# Editing a minibinder against ribosomal protein S23

Our target was a bacterial protein annotated as 30S ribosomal protein S23, or possibly one domain of it. The site was largely helical, bringing together the start of the chain, an aromatic patch around a middle loop, and the last helix.

The target sequence: MEKKPIKTFEDLYVWTRAIELVQQVYLLTQGDKLSQDLGLCDQLRRASISISTNIAVGFERYSRREYINFLKIAKGSTAAVRSLLKVALEVGYIEQAECEELYNSAVKLSRMLAIQIQALNKSL

The starting minibinder, 66 residues long: DDEFDFDFLDLVNKVIKAVEGAMTGKEDPRNVARFLEDLIREVDDEEMRSFVKDLLRMVRAFFLGE

In silico complex, binder last:
């Protein structure tokens, strides 16, 4: 009998925020210039999806050590998103404001993942 | 023990949400600091208390200039 709010990976705040970032990336990649570079769009989308996927897969291992490892992979994918956003900016596909908005969202998610990783490490 | 602790995850979830609120301006950092202070007094686990103390120090330094 569980009365706790966490029952599935969908209850994890970091997962919800990762899904929101995925949505933002998909909207960004539909822009006029960026949408025409199918390779970059694919890399951006895959990197963002990797964040939420690794959180979900890690949670379902029901092991703190394994979950930490998957969270570290998810955190690495936030860096991939940030790097790919800078590429899109530098080649002229997106504007500075669009880049900054998503870049900062990825930074915040990276910090939230670091907080969860740190908490799990200290509980070992 | 490598056991998954849902109570611990719920606590961490609340902490992450509070700190993110301070980061985005949705929450007053003084209220977030007070929440973390109360939590430090309430948790039984010394390792978790130490973790929350570290986060409180960060919130004070970065958002409150302390």
């Amino acid at each position: 009998m569980e009365k706790k709010p966490i029952k599935t990976f969908e209850d994890l705040y970091v997962w919800t925020r990762a899904i929101e970032l995925v949505q933002q990336v998909y909207l960004l990649t539909q822009g006029d210039k960026l949408s025409q570079d199918l390779g970059l769009c694919d890399q951006l989308r895959r990197a963002s999806i990797s964040i939420s996927t690794n959180i979900a897969v890690g949670f379902e291992r029901y092991s703190r050590r394994e979950y930490i490892n998957f969270l570290k992979i998810a955190k690495g994918s936030t860096a991939a998103v940030r790097s790919l956003l800078k590429v899109a900016l530098e080649v002229g596909y997106i504007e500075q404001a669009e880049c900054e908005e998503l870049y900062n969202s990825a930074v915040k998610l990276s910090r939230m993942l670091a907080i969860q990783i740190q908490a799990l490490n200290k509980s070992l | 023990d490598d056991e998954f602790d849902f109570d611990f995850l719920d606590l961490v979830n609340k902490v992450i949400k509070a700190v993110e609120g301070a980061m985005t301006g949705k929450e007053d950092p003084r209220n977030v600091a007070r929440f973390l202070e109360d939590l430090i007094r309430e948790v039984d686990d010394e390792e978790m208390r130490s973790f929350v103390k570290d986060l409180l120090r960060m919130v004070r330094a970065f958002f409150l200039g302390e």

Every structure and binding outcome here came from computation, and none was measured.

In the starting model, the binder's opening loop lay against target residues Tyr62 to Arg65. Its first helix ran past the target's Tyr13 and Met112, and its third helix met the target's Ile115 and Lys122. Each mutant was made from, and compared with, the best design so far, which we called the current lead. Edited residues always belonged to the binder.

## Glu20 to His

With Glu20 changed to His, predicted affinity went up sharply. In the first helix, glutamate had formed a salt bridge with target Arg17. Histidine gave that up but kept the hydrogen bond to target Tyr13 and the packing against Tyr13 and Met112. Nearby, binder Val19 gained contact with target Ile115, while binder Ile16 lost Tyr13. A ring may have suited this partly hydrophobic patch better than a carboxylate. This mutant became the current lead.

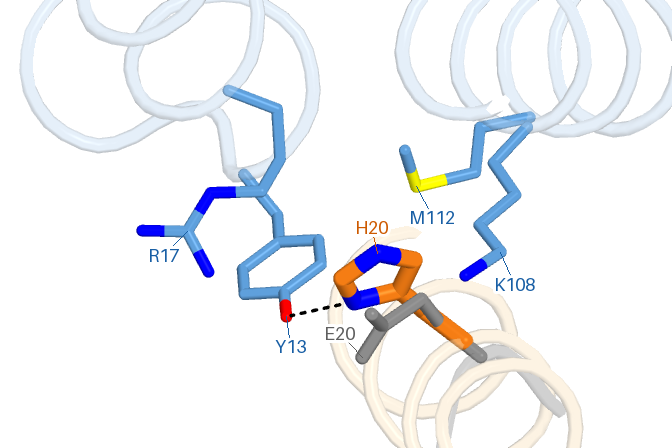
Glu20 to His beside Tyr13, Arg17 and Met112, with the old side chain gray, the new one orange and target residues blue. In every panel, a dashed line is a polar contact in that particular model; the text follows the consensus of the predictions, so the two can differ.

## Asp10 to Ala

Relative to the current lead, Asp10 to Ala made the modelled interaction neither stronger nor weaker. This first-helix aspartate had only grazed target Lys4, Pro5 and Ile6, and alanine was similarly peripheral, so there was probably little to lose. We kept the current lead.

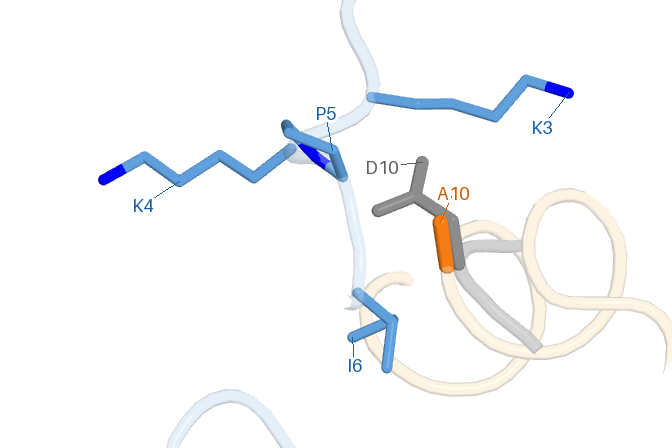
Asp10 to Ala near target Lys4, Pro5 and Ile6.

## His20 to Tyr

With His20 changed to Tyr, affinity was expected to stay put. Tyrosine lost the hydrogen bond to target Tyr13, but still rested against Tyr13 and Met112 and also reached Arg17 and Lys108. The tie suggested that ring packing mattered more than that particular bond. Histidine stayed.

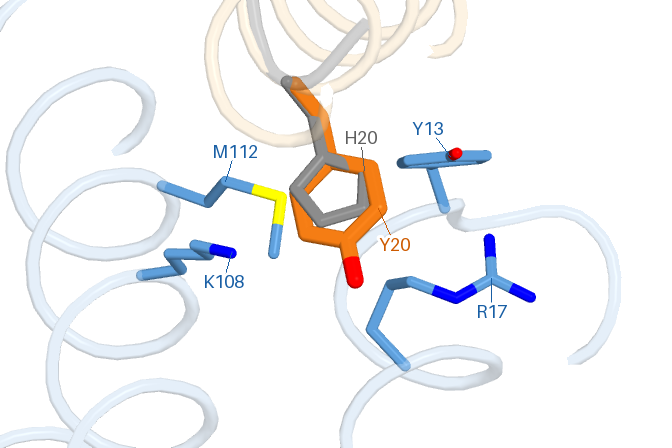
His20 to Tyr among target Tyr13, Arg17, Lys108 and Met112.

## Asn13 to Met

Next to the current lead, the Asn13 to Met mutant was predicted to bind far worse. From the first helix, asparagine had nestled against target Ile6, Leu12 and Tyr13 and hydrogen-bonded to the backbone of Asp11 and Tyr13. The mutant could not be placed reliably on the target, plausibly because methionine lacked the amide that satisfied those backbone groups.

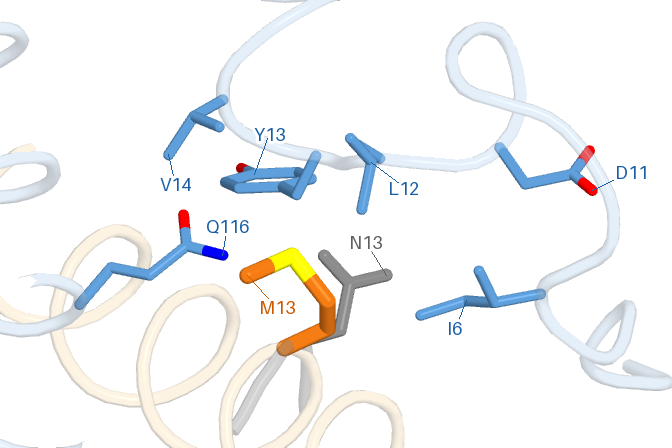
Asn13 to Met beside target Ile6, Asp11, Leu12 and Tyr13.

## Asp2 to Asn

Against the current lead, Asp2 to Asn lost on predicted binding. In the opening loop, aspartate had hydrogen-bonded to target Ser63 and to the backbone of Arg64 and Arg65. Asparagine retained much of this, but lost the side-chain bond to Arg64 and the packing against Ser63; binder Val19 also left target Ile115. A carboxylate, accepting hydrogen bonds on both oxygens, probably fitted this positively charged loop better.

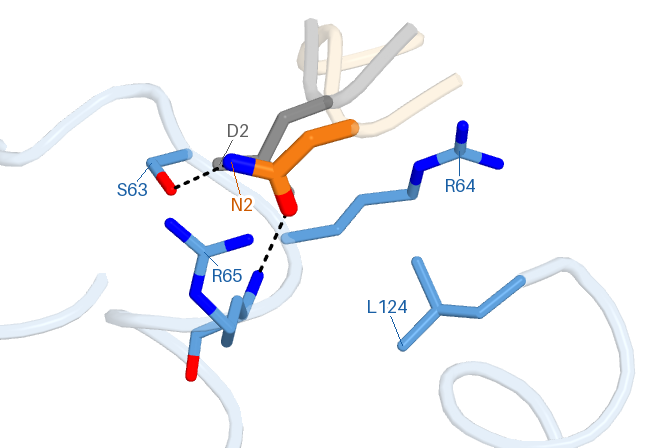
Asp2 to Asn beside target Ser63, Arg64 and Arg65.

## Asn13 to Thr

Modelled with the target, the Asn13 to Thr mutant seemed a much weaker binder. No dependable arrangement of the complex emerged. Threonine was polar too, but its short, branched side chain perhaps could not reach the backbone of target Asp11 and Tyr13 as asparagine had.

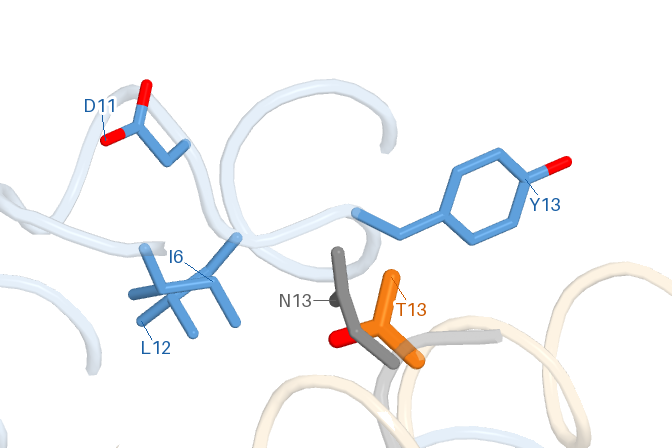
Asn13 to Thr beside target Ile6, Asp11, Leu12 and Tyr13.

## Asp2 to Leu, Phe4 to Arg and Thr24 to Gly

Under Asp2 to Leu, Phe4 to Arg and Thr24 to Gly, computed affinity went down steeply. Leucine abandoned the hydrogen bonds to the target's middle loop. Phenylalanine had lain among target Phe59, Tyr62 and Tyr67, whereas arginine merely skimmed the surface, and glycine gave up most contact with target Lys108. A new salt bridge from binder Asp5 to target Arg64 evidently did not compensate, though no single edit could be blamed.

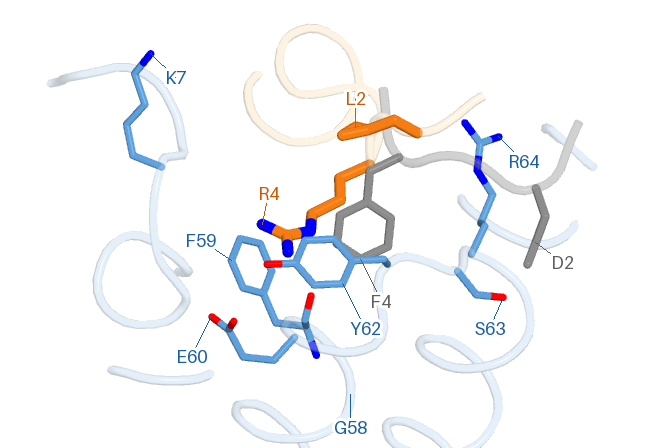
Phe4 to Arg and Asp2 to Leu near target Phe59, Tyr62, Ser63 and Arg64.

## Asp2 to Gln, Asp10 to Phe and Asn13 to Phe

Relative to the current lead, Asp2 to Gln, Asp10 to Phe and Asn13 to Phe made the predicted interaction far weaker. The model was too uncertain to read new contacts. Removing binder Asn13's bonds to the target backbone fitted the earlier losses there, but the other edits may have contributed.

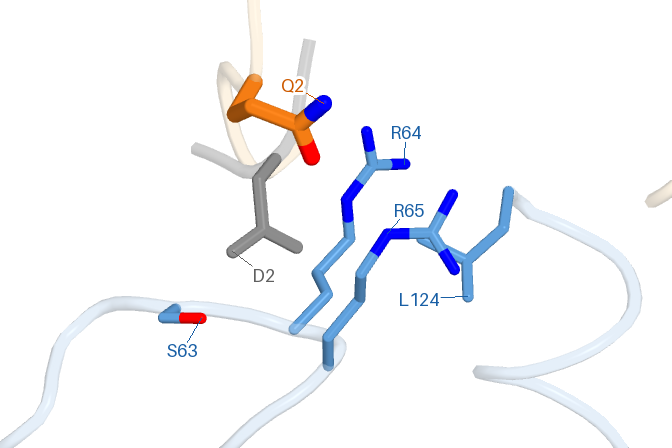
Asp2 to Gln near target Ser63, Arg64 and Arg65, with the mutant laid onto the earlier design's pose.

## Phe51 to Ser

After Phe51 to Ser, affinity was predicted to stay about level. This third-helix phenylalanine had covered target Ile115, Gln118, Ala119 and Lys122, while serine made no lasting contact. The contacts did not explain why losing that packing cost so little. The current lead kept phenylalanine.

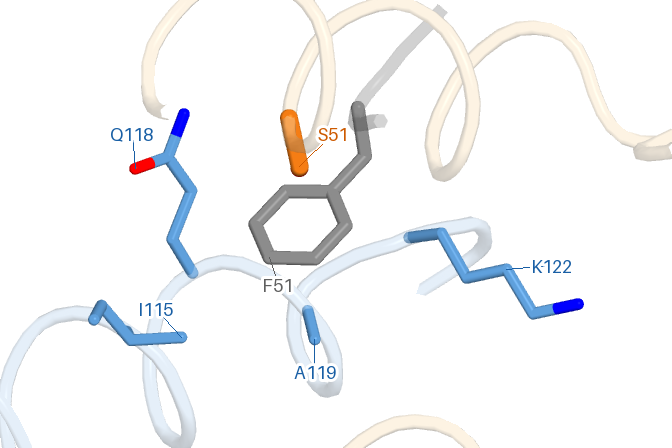
Phe51 to Ser opposite target Ile115, Gln118, Ala119 and Lys122.

## Val19 to Trp

Next to the current lead, the Val19 to Trp mutant bound worse in the prediction. Valine, in the first helix, had touched target Ile115, and tryptophan extended to Arg111 and Met112 as well. The bulky ring may have crowded the target's last helix, so broader contact did not mean a better fit.

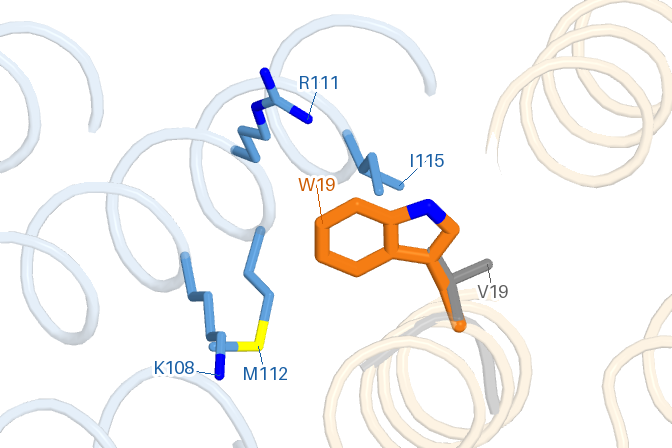
Val19 to Trp opposite target Arg111, Met112 and Ile115.

## Phe8 to Trp, Ile16 to Tyr and Glu47 to Trp

Against the current lead, Phe8 to Trp, Ile16 to Tyr and Glu47 to Trp lost heavily on predicted binding, leaving no trustworthy placement. Binder Phe8 had sat against target Ala119, Leu120 and Ser123, and binder Ile16 against target Val14, Met112, Ile115 and Gln116, while the glutamate was peripheral. Larger rings may have overfilled the packed positions, but their effects were not separated.

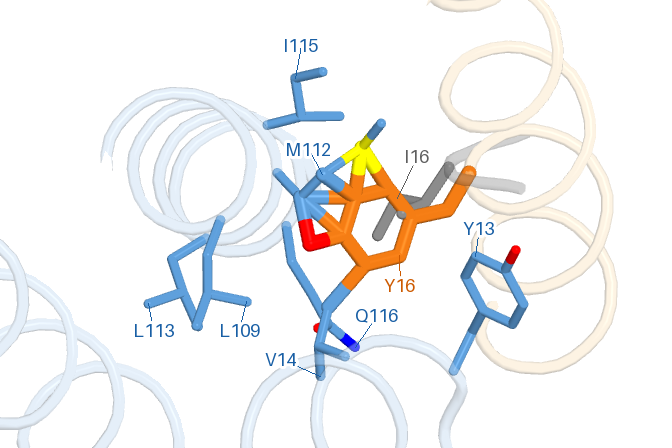
Ile16 to Tyr among target Val14, Met112, Ile115 and Gln116.

## Asp2 to Gln

In the modelled complex, the Asp2 to Gln mutant appeared to be a weaker binder. The hydrogen bonds to target Ser63, Arg64 and Arg65 gave way to a glancing contact with Arg64, although binder Ile16 regained target Tyr13. Longer and uncharged, glutamine probably matched neither the loop's shape nor its charge.

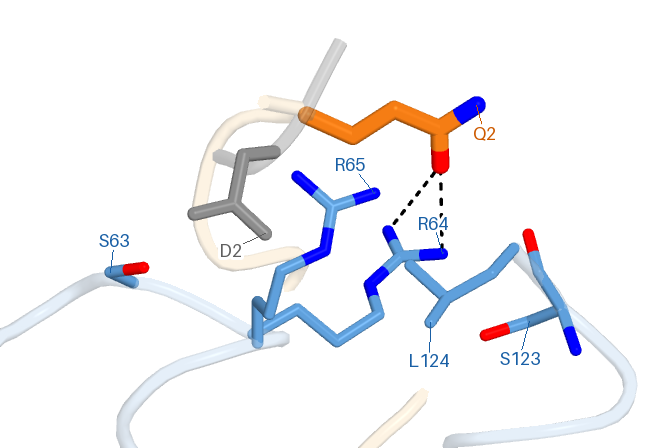
Asp2 to Gln beside target Ser63, Arg64 and Arg65.

## Glu47 to Asn

Under Glu47 to Asn, predicted affinity rose substantially. In the third helix, glutamate had hardly reached target Lys122, despite their opposite charges. Asparagine hydrogen-bonded to that residue's backbone, plausibly because its amide could donate to a carbonyl, as a carboxylate could not. Elsewhere, binder Asp2 gained a salt bridge with target Arg64, and binder Asp10 a bond to the backbone of target Ile6. This became the current lead, carrying His20 and Asn47.

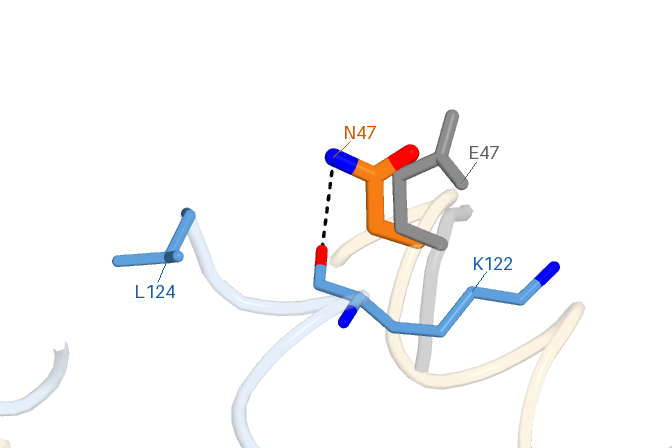
Glu47 to Asn near target Lys122 and Leu124.

## Asp10 to Ala, Val12 to Ala and Phe62 to Glu

Relative to the current lead, Asp10 to Ala, Val12 to Ala and Phe62 to Glu made the computed interaction stronger. The alanines surrendered, respectively, the bond to target Ile6 and most packing against target Gln116 and Ala119. In the third helix, glutamate formed a salt bridge with target Arg111, where phenylalanine had had no consistent partner. Binder Phe8 also gained target Lys122. The salt bridge was a plausible contributor, but no mutant isolated it. All three edits were carried forward.

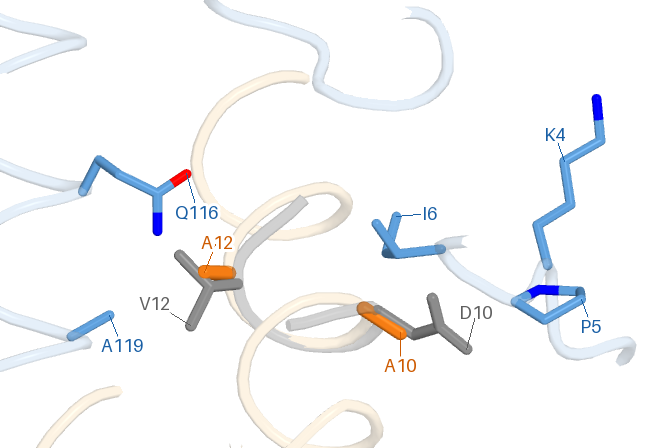
Asp10 to Ala and Val12 to Ala near target Lys4, Ile6, Gln116 and Ala119.

## Asp2 to Arg, Asn13 to Asp and Ile16 to Leu

Given Asp2 to Arg, Asn13 to Asp and Ile16 to Leu, affinity was expected to decrease greatly. Arginine brought positive charge to an already positive loop and kept only a backbone-to-backbone bond with target Arg64. Aspartate retained the bond to target Tyr13 but lost that to Asp11, perhaps for want of a donor. Leucine lost contact with target Tyr13 and Val14. Any of these could have mattered.

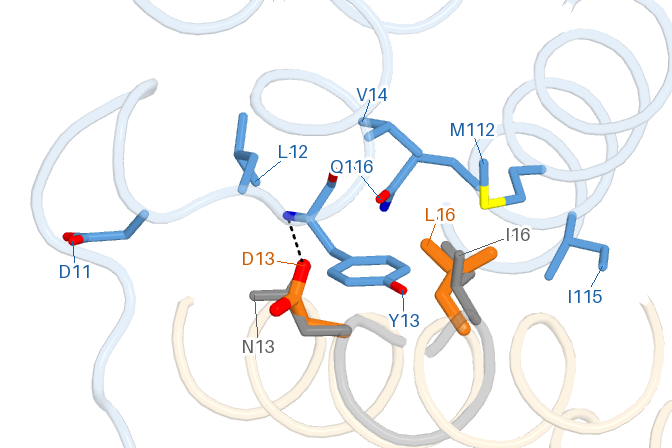
Ile16 to Leu and Asn13 to Asp near target Asp11, Tyr13, Val14 and Met112.

## Ala10 to Ile

Next to the current lead, the Ala10 to Ile mutant was predicted to bind about equally well. Isoleucine settled against target Lys4 and Ile6, which alanine had only brushed. Packing at this edge apparently added little, and alanine remained.

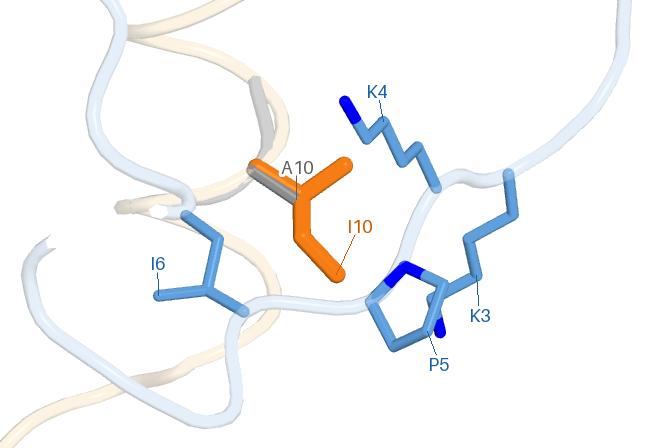
Ala10 to Ile near target Lys4, Pro5 and Ile6.

## Lys14 to Tyr

Against the current lead, Lys14 to Tyr roughly tied on predicted binding. This first-helix lysine had scarcely met the target's first residues, whereas tyrosine leaned on target Met1 and Lys3. That chain end may have been too flexible to reward the contact, and the edit was not kept.

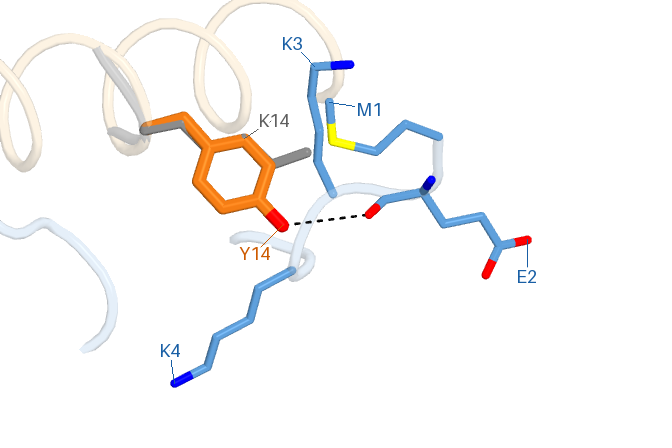
Lys14 to Tyr near target Met1, Glu2 and Lys3.

## Asn13 to Ile, Met23 to Asp and Leu39 to Tyr

Modelled with the target, the mutant combining Asn13 to Ile, Met23 to Asp and Leu39 to Tyr seemed a far weaker binder, and its position was unresolved. Methionine had lain against target Lys108 and Arg111, while the second-helix leucine had just reached target Met1. Losing the amide that bonded to target Asp11 and Tyr13 was again a reasonable suspect, though not isolated here.

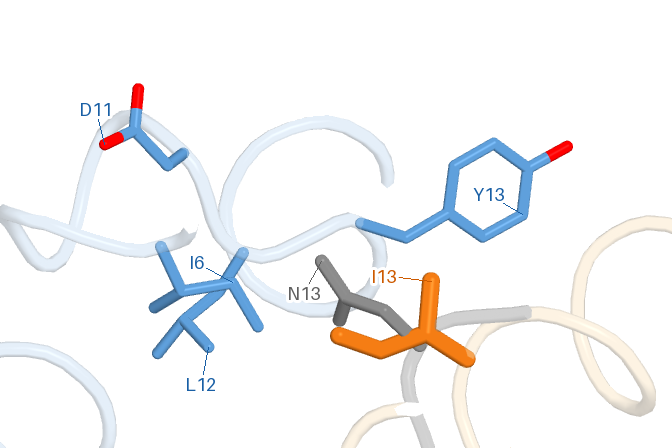
Asn13 to Ile beside target Ile6, Asp11, Leu12 and Tyr13.

## Leu9 to Arg

Under Leu9 to Arg, predicted affinity fell sharply. The first-helix leucine had lightly touched a mostly hydrophobic group of target residues: Ile6, Phe59, Tyr67, Gln116 and Leu120. Arginine pressed against Ile6 and Phe59, while binder Asp2 lost its side-chain hydrogen bonds to target Ser63, Arg64 and Arg65. A long, charged side chain here may have disturbed the neighbouring loop contacts.

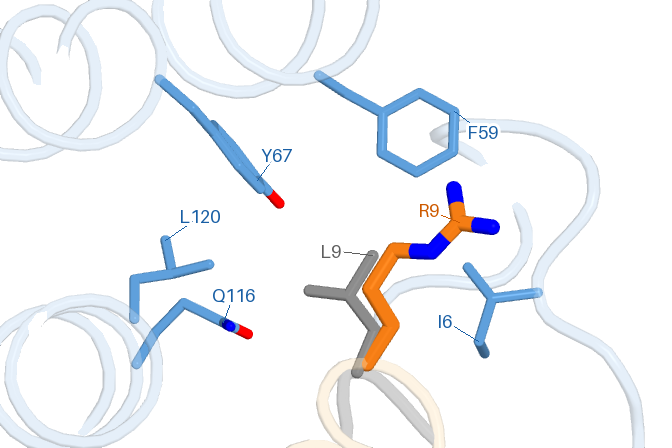
Leu9 to Arg among target Ile6, Phe59, Tyr67 and Leu120.

## What this target wanted from a binder

The best design overall combined Glu20 to His, Glu47 to Asn, Asp10 to Ala, Val12 to Ala and Phe62 to Glu. It was predicted to bind far better than the start, with a confidently modelled interface.

Its sequence: DDEFDFDFLALANKVIKAVHGAMTGKEDPRNVARFLEDLIREVDDENMRSFVKDLLRMVRAEFLGE

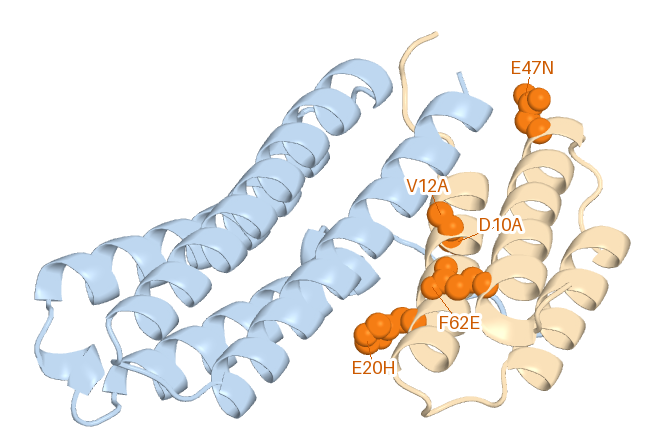
The whole final complex, with the target pale blue, the binder pale orange and side chains that differ from the start as orange spheres.

The predictions favored short polar side chains matched to the target's backbone: binder Asp2 at the middle loop, Asn13 beside target Asp11 and Tyr13, and binder Asn47 at target Lys122. They also favored a ring, histidine or tyrosine, at binder position 20.

Around these, the preferred binder kept hydrophobic Leu9 and a compact Val19. Its Phe4 and Ile16 supplied broad packing, and its Glu62 paired with target Arg111, although those three positions were only edited in combinations. Binder positions 10, 14 and 51 tolerated the single edits tried.

The predictions argued against replacing the binder's Asn13 or Asp2, putting arginine at position 9, or adding tryptophan's bulk at position 19. Across this series, they rewarded well-matched chemistry more than extra contact alone.